# Mutating a minibinder against bacteriohemerythrin

Target, bacteriohemerythrin from Gammaproteobacteria: MQLQWSSELELGIPVIDSQHQRIVEYINSVEQANHDQEKMRIILNELIDYTISHFAFEESLMEEAGYTFAKAHKKVHQLFTRRVETFTTRLDAGEDITNDLLIVLKSWLVNHIKRDDKDYSDIVKANLHAATTRTKARQGTWFNRLFG

Starting binder: SSEEILEEIEEVKEMLDRINYYIFEIIKLFLQFKPDASPEEVEEIKEEVIEMVEELLEFRAKLMKALIELEEELEEEDDDDRRRRRRDDDDDD

In silico complex, binder last:
């Protein structure tokens, strides 16, 4: 039932990897709250705030590196955040949201890290390493046909 | 060279896969958000989703055109190689 951090989730960007681990800890805290509404409110608010800050940091890295799908990735972040925020309304109305929230968080997070975040990781790492002698990513003729 | 054209074809195919994935993911997330949101929130987000999907579809169309052009270039390289071999064989005879 609890999520386990594994090396398969590592992108190789230490600050991002640490933030992803913290989000896994928040998800496990949701399960450990044992349907306690007061604990759930504290955890959900902290999770939302942390996730927004984490997403903003990822987005700045993607934009600075010129990741092609940064705009689409940001839309994915926004849609997920808005969905998680609807849980605060349900919780304030007295609903026990624990199982639904866990399904949403677990199903989304692992796929998001492994697929969406993995896709940006190489270009972001290259951009961070090339800060003093920046080398633009090589682009083939298809890119010139579309954007030149 | 044919090898360089094949590499570009692979790059375009990978980009097409990413576009298709993001279109699906954005629509899926919207449909999952919709039942828990007010009608006003749904309408606002719907407009944003439509705009993003339209941008992705436009990019997809451009990549499909580029792929067709690259595949034609690859065929032309293969035809030119075949004609050069045939001419060389005739000269040797």
């Amino acid at each position: 039932m609890q999520l386990q951090w594994s090396s398969e989730l590592e992108l190789g960007i230490p600050v991002i990897d640490s933030q992803h681990q913290r989000i896994v800890e928040y998800i496990n805290s949701v399960e450990q709250a044992n349907h306690d509404q007061e604990k759930m409110r504290i955890i959900l608010n902290e999770l939302i705030d942390y996730t927004i800050s984490h997403f903003a940091f990822e987005e700045s890295l993607m934009e600075e590196a010129g990741y092609t799908f940064a705009k689409a990735h940001k839309k994915v972040h926004q849609l997920f955040t808005r969905r998680v925020e609807t849980f605060t309304t349900r919780l304030d109305a007295g609903e026990d949201i624990t199982n639904d929230l866990l399904i949403v968080l677990k199903s989304w997070l692992v796929n998001h890290i492994k697929r969406d975040d993995k896709d940006y990781s190489d270009i972001v790492k290259a951009n961070l390493h090339a800060a003093t002698t920046r080398t633009k990513a090589r682009q083939g003729t298809w890119f010139n046909r579309l954007f030149g | 060279s044919s090898e360089e054209i094949l590499e570009e074809i692979e790059e375009v195919k990978e980009m097409l896969d990413r576009i298709n994935y993001y279109i699906f993911e954005i629509i899926k997330l919207f449909l999952q958000f919709k039942p828990d949101a007010s009608p006003e929130e749904v309408e606002e987000i719907k407009e944003e989703v439509i705009e993003m999907v339209e941008e992705l579809l436009e990019f997809r169309a451009k990549l499909m055109k580029a792929l067709i052009e690259l595949e034609e270039e690859l065929e032309e390289e293969d035809d030119d190689d075949r004609r050069r071999r045939r001419r060389d064989d005739d000269d040797d005879d």

All structures and outcomes here are computed predictions, untested by experiment.

## I26F and E44W

In the binder, Ile26 on helix 1 rests against the target's Ala72, Lys75 and Leu79, while Glu44 on helix 2 grazes target Arg82. Is this variant predicted to bind more poorly than its parent, the starting design?

Result: Yes, far more poorly. No reliable complex emerges. Phenylalanine may crowd the target's helix, though tryptophan could also contribute.

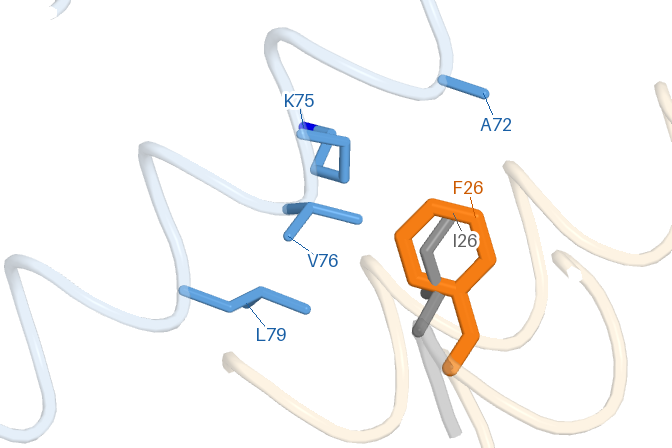
I26F beside target Ala72, Lys75, Val76 and Leu79, with the old side chain gray, the new one orange and target residues blue. The close-ups each come from a single predicted structure, whose polar contacts are dashed; the text counts only contacts that most of the models share.

## M52Y

Met52, on binder helix 2, lies across target Lys71, Ala72 and Lys75. What is the expected effect of M52Y?

Result: Expected to diminish binding. The binder's placement becomes uncertain, perhaps because a rigid ring cannot fit where flexible methionine does.

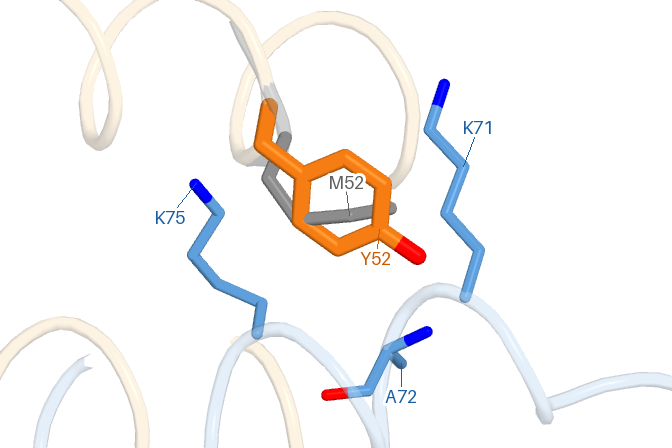
M52Y with target Lys71, Ala72 and Lys75.

## I26L and K62E

Binder Ile26 meets target Ala72, Lys75 and Leu79, and binder Lys62 touches target Leu146. Is this pair a predicted upgrade?

Result: No, a downgrade. Leu26 keeps Lys75 but trades Ala72 and Leu79 for Val76, and Glu62 hardly reaches Leu146. Either change in packing could be responsible.

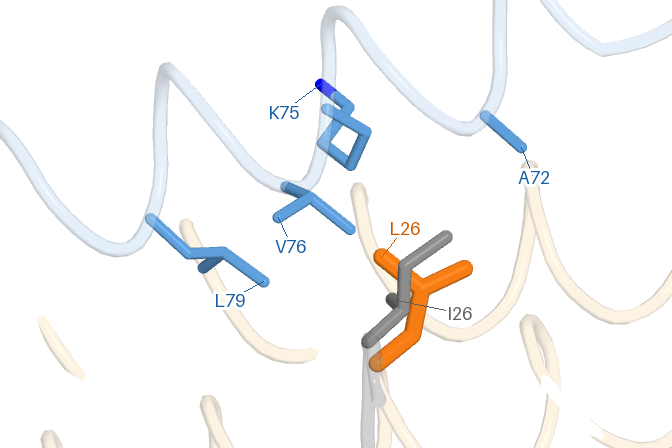
I26L with target Ala72, Lys75, Val76 and Leu79.

## E25T

Binder Glu25 sits near target Asp116, another negative charge. Is E25T modelled as a poorer binder than the parent?

Result: No, an equivalent one. Thr25 removes that pairing but only brushes target Val76, suggesting the repulsion costs little.

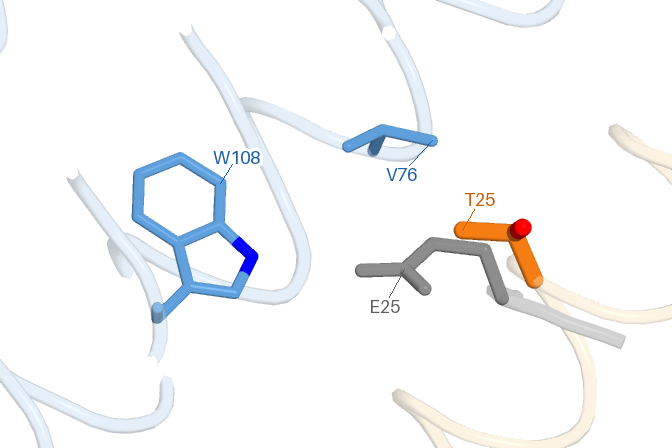
E25T with target Val76 and Trp108.

## I45D and L63R

On binder helix 2, Ile45 leans on target Arg82, and Leu63 on target Trp142 and Leu146. How should these mutations affect binding?

Result: They are expected to diminish it. Asp45 forms a salt bridge with Arg82, but Arg63 finds no lasting partner, and helix 1 loses target Thr141 and Trp142. Putting a charge into that hydrophobic patch may outweigh the new bridge.

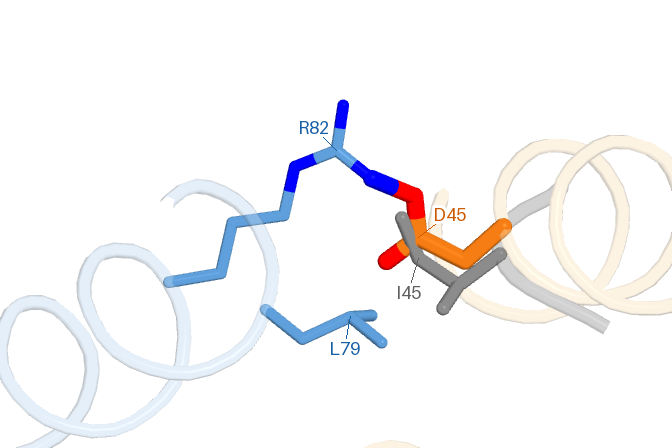
I45D with target Leu79 and Arg82.

## R18S and I19A

Binder Arg18 and Ile19 both touch Phe69 in a target loop, and Arg18 forms a salt bridge with target Asp119. Does the model see an upgrade in shrinking both?

Result: Yes, and this variant becomes the parent. Both residues still touch Phe69, Ser18 hydrogen-bonds to Asp119, and binder Asp17 gains a salt bridge with target Arg115. Smaller side chains may let helix 1 settle better, though neither mutation can be credited alone.

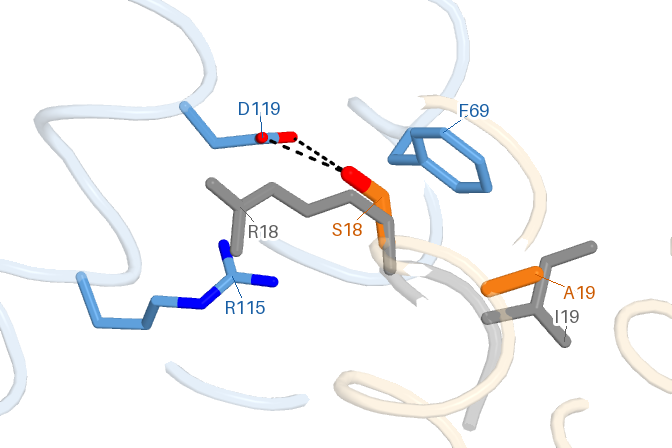
R18S and I19A with target Phe69, Arg115 and Asp119.

## M15W and D36L

Binder Met15 contacts target Thr68, Phe69 and Trp142. Binder Asp36 touches target Thr86 and forms salt bridges with Arg83 and Arg90. Is this variant predicted to bind more poorly?

Result: No, about equally, so the parent stays. Trp15 keeps the same neighbors, Leu36 lies against Arg83 and Thr86, and binder Phe59 loses target Phe147. New packing may offset the lost contacts.

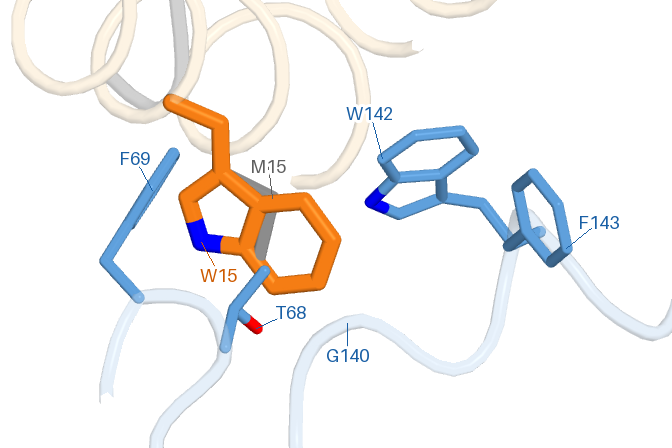
M15W with target Thr68, Phe69, Trp142 and Phe143.

## I26F and E44I

Binder Ile26 still sits against target Ala72, Lys75 and Leu79, with binder Glu44 just reaching target Arg82. What effect is expected from this pair?

Result: A large drop in predicted binding, with no dependable docking arrangement. Phe26 has now fared badly with different partners at position 44, making its bulk the likelier cause.

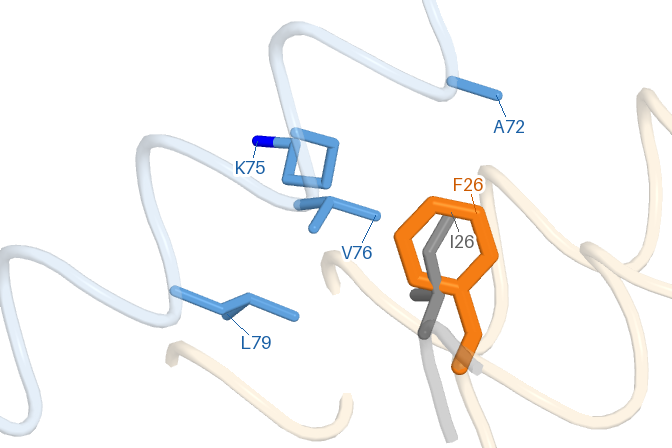
I26F with target Ala72, Lys75, Val76 and Leu79.

## L16I

Leu16, on binder helix 1, has no consistent contact with the target. Is L16I a predicted upgrade?

Result: No, a sideways move. Ile16 also stays out of contact, and neighboring Asp17 loses its bridge to target Arg115 at no evident cost.

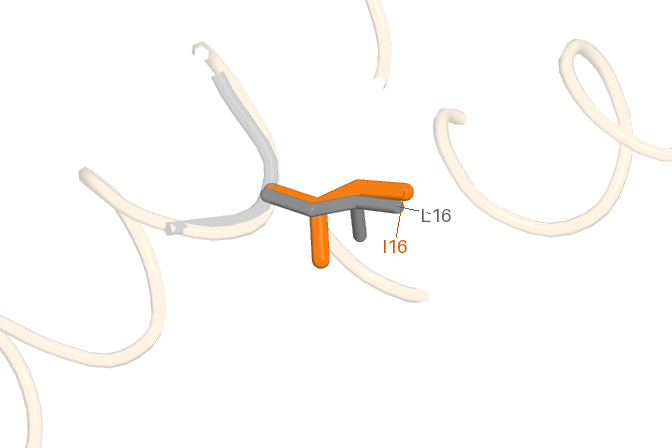
L16I, with no target residue near enough to draw.

## Y22S and L29A

Binder Tyr22 hydrogen-bonds to target Tyr67 and His73 and nestles among Phe69, Ala72, His73 and Val76. Binder Leu29 covers target Val76 and Leu79. Is this variant modelled as a poorer binder?

Result: Yes, a much poorer one, with no trustworthy bound structure. Shortening both side chains probably hollows out the center of the interface.

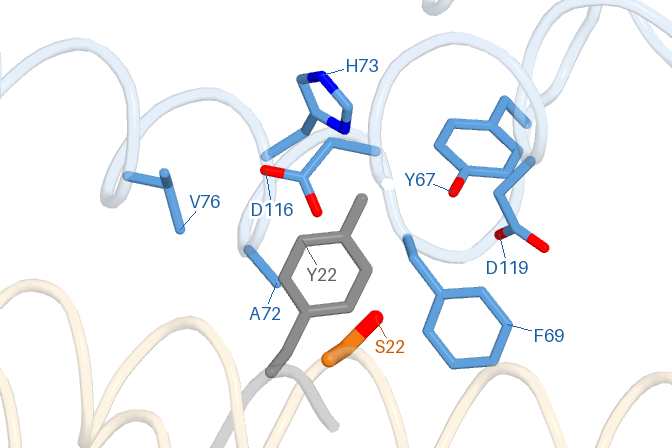
Y22S with target Tyr67, Phe69, Ala72, His73 and Val76.

## Y21W and F33W

Binder Tyr21 lies against target Arg115 and Asp116, hydrogen-bonding to the latter. Binder Phe33 rests on target Arg82 and Arg83. What should tryptophan at both sites do?

Result: It is expected to enhance binding, and this variant becomes the parent. Trp21 keeps Arg115 and the Asp116 hydrogen bond, and Trp33 keeps both its arginines. Broad rings suit arginine's flat, charged group, which may explain the gain.

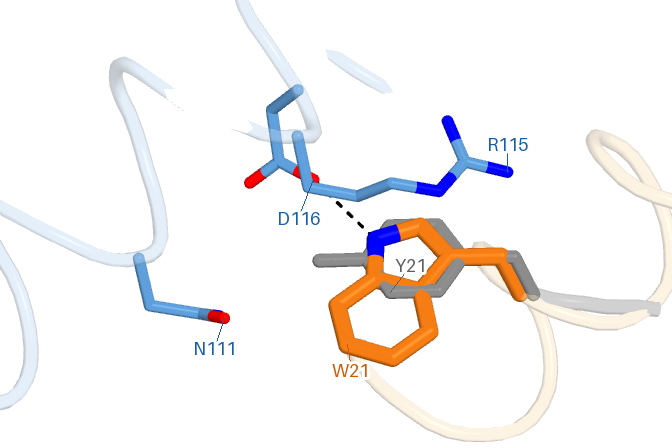
Y21W with target Asn111, Arg115 and Asp116.

## Y22V and W33Q

Binder Tyr22 fills the site between target Tyr67, Phe69, Ala72, His73 and Val76, while binder Trp33 covers target Arg82 and Arg83. Is replacing both rings a predicted upgrade?

Result: No, a downgrade. Val22 reaches only Ala72. Gln33 touches Arg83 and hydrogen-bonds to the backbone of target Leu79, apparently too little to repay the lost aromatic contacts.

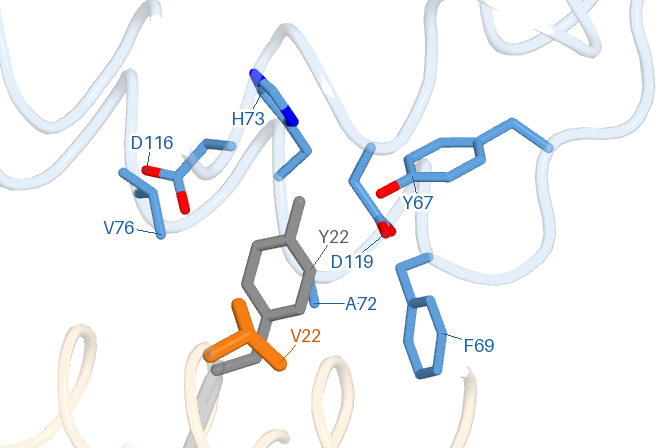
Y22V with target Tyr67, Phe69, Ala72, His73 and Val76.

## I45E and M52V

Binder Ile45 touches target Arg82, and binder Met52 spans target Lys71, Ala72 and Lys75. Is this variant computed to be a poorer binder?

Result: No, an equivalent one, and it is not kept. Glu45 forms salt bridges with Lys75 and Arg82, while the shorter Val52 loses Lys71. These effects may cancel.

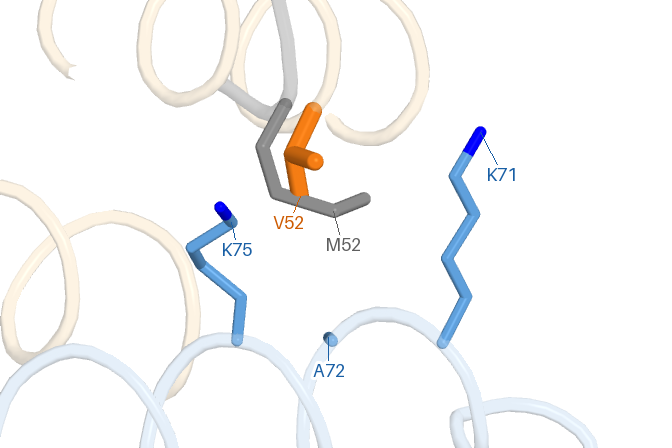
M52V with target Lys71, Ala72 and Lys75.

## W33F

Binder Trp33 rests against target Arg82 and Arg83. What is the expected effect of restoring phenylalanine?

Result: Essentially none, so Trp33 stays. Phe33 touches both arginines and target Thr86. Since either ring serves, Y21W probably supplied most of the earlier gain.

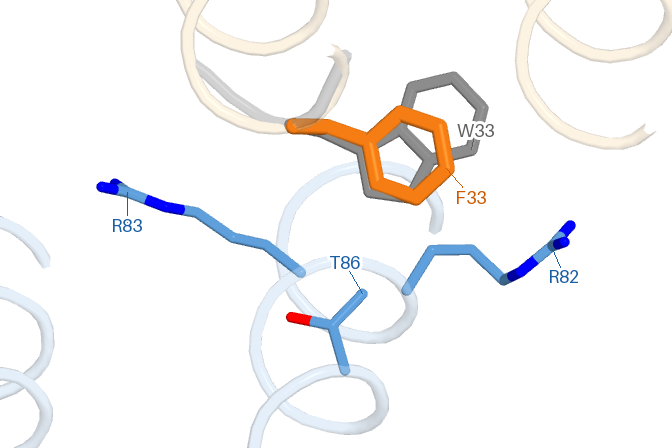
W33F with target Arg82, Arg83 and Thr86.

## D36L

In the current parent, binder Asp36 touches target Thr86 but forms no salt bridges. Is D36L alone a predicted upgrade?

Result: Yes, and it is carried forward. Leu36 contacts Thr86 and target Arg83, plausibly using the arginine's nonpolar stem. Its earlier neutral showing may reflect the accompanying M15W, or the salt bridges Asp36 had in that parent.

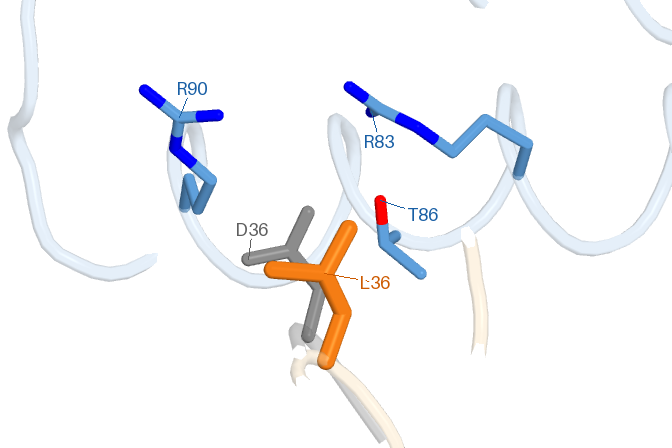
D36L with target Arg83, Thr86 and Arg90.

## Y22F and E55M

Binder Tyr22 hydrogen-bonds to target Tyr67 and His73, and binder Glu55 forms a salt bridge with target Lys71. Is this variant predicted to bind more poorly?

Result: Yes, far more poorly, and its position on the target is unresolved. Phenylalanine lacks tyrosine's hydroxyl and methionine lacks glutamate's charge, so either lost polar interaction could matter.

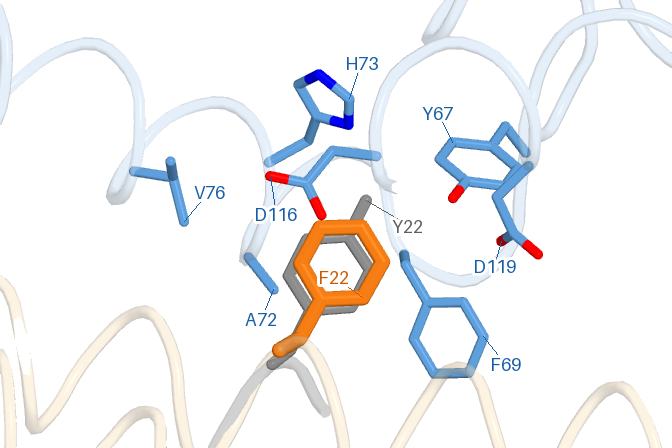
Y22F with target Tyr67, Phe69, Ala72, His73 and Val76.

## Q32Y and I45T

Binder Gln32 now only skims target Arg83, while binder Ile45 leans on target Arg82. What effect is expected here?

Result: Expected to diminish binding. Tyr32 settles against Arg83, Thr45 hydrogen-bonds to Arg82, and binder Glu48 gains a salt bridge with Arg82. These contacts do not explain the decline.

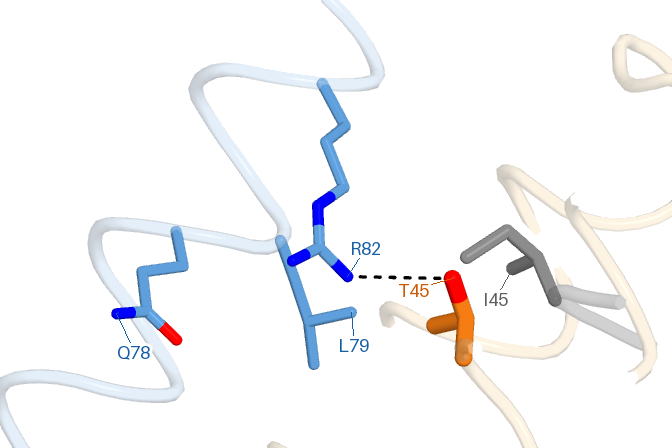
I45T with target Gln78, Leu79 and Arg82.

## What the target wants

The best design carries R18S, I19A, Y21W, F33W and D36L, and is predicted to bind far better than the start.

Final binder: SSEEILEEIEEVKEMLDSANWYIFEIIKLFLQWKPLASPEEVEEIKEEVIEMVEELLEFRAKLMKALIELEEELEEEDDDDRRRRRRDDDDDD

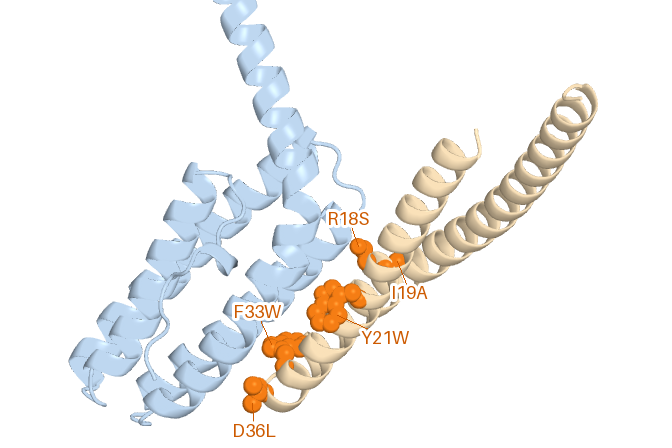
The final complex, with the target pale blue, the binder pale orange and side chains that differ from the start as orange spheres.

At the center, the predictions favor keeping binder Tyr22, with its ring beside target Phe69 and Val76 and its hydrogen bonds to Tyr67 and His73. Every variant replacing it fares worse, although each includes another mutation. Aliphatic Ile26, Leu29 and Met52 cover the target helix from Lys71 to Leu79, with binder Glu55 and Glu48 pairing with target Lys71 and Lys75.

Around that core, the predictions favor small residues at binder positions 18 and 19 by target Phe69, tryptophan at 21 against Arg115, either tryptophan or phenylalanine at 33 over Arg82 and Arg83, and leucine at 36 beside Thr86.

They argue against aromatic bulk at binder positions 26 and 52 and, more tentatively, a charge at 63. Adding salt bridges or hydrogen bonds to target Arg82 does not by itself ensure better predicted binding.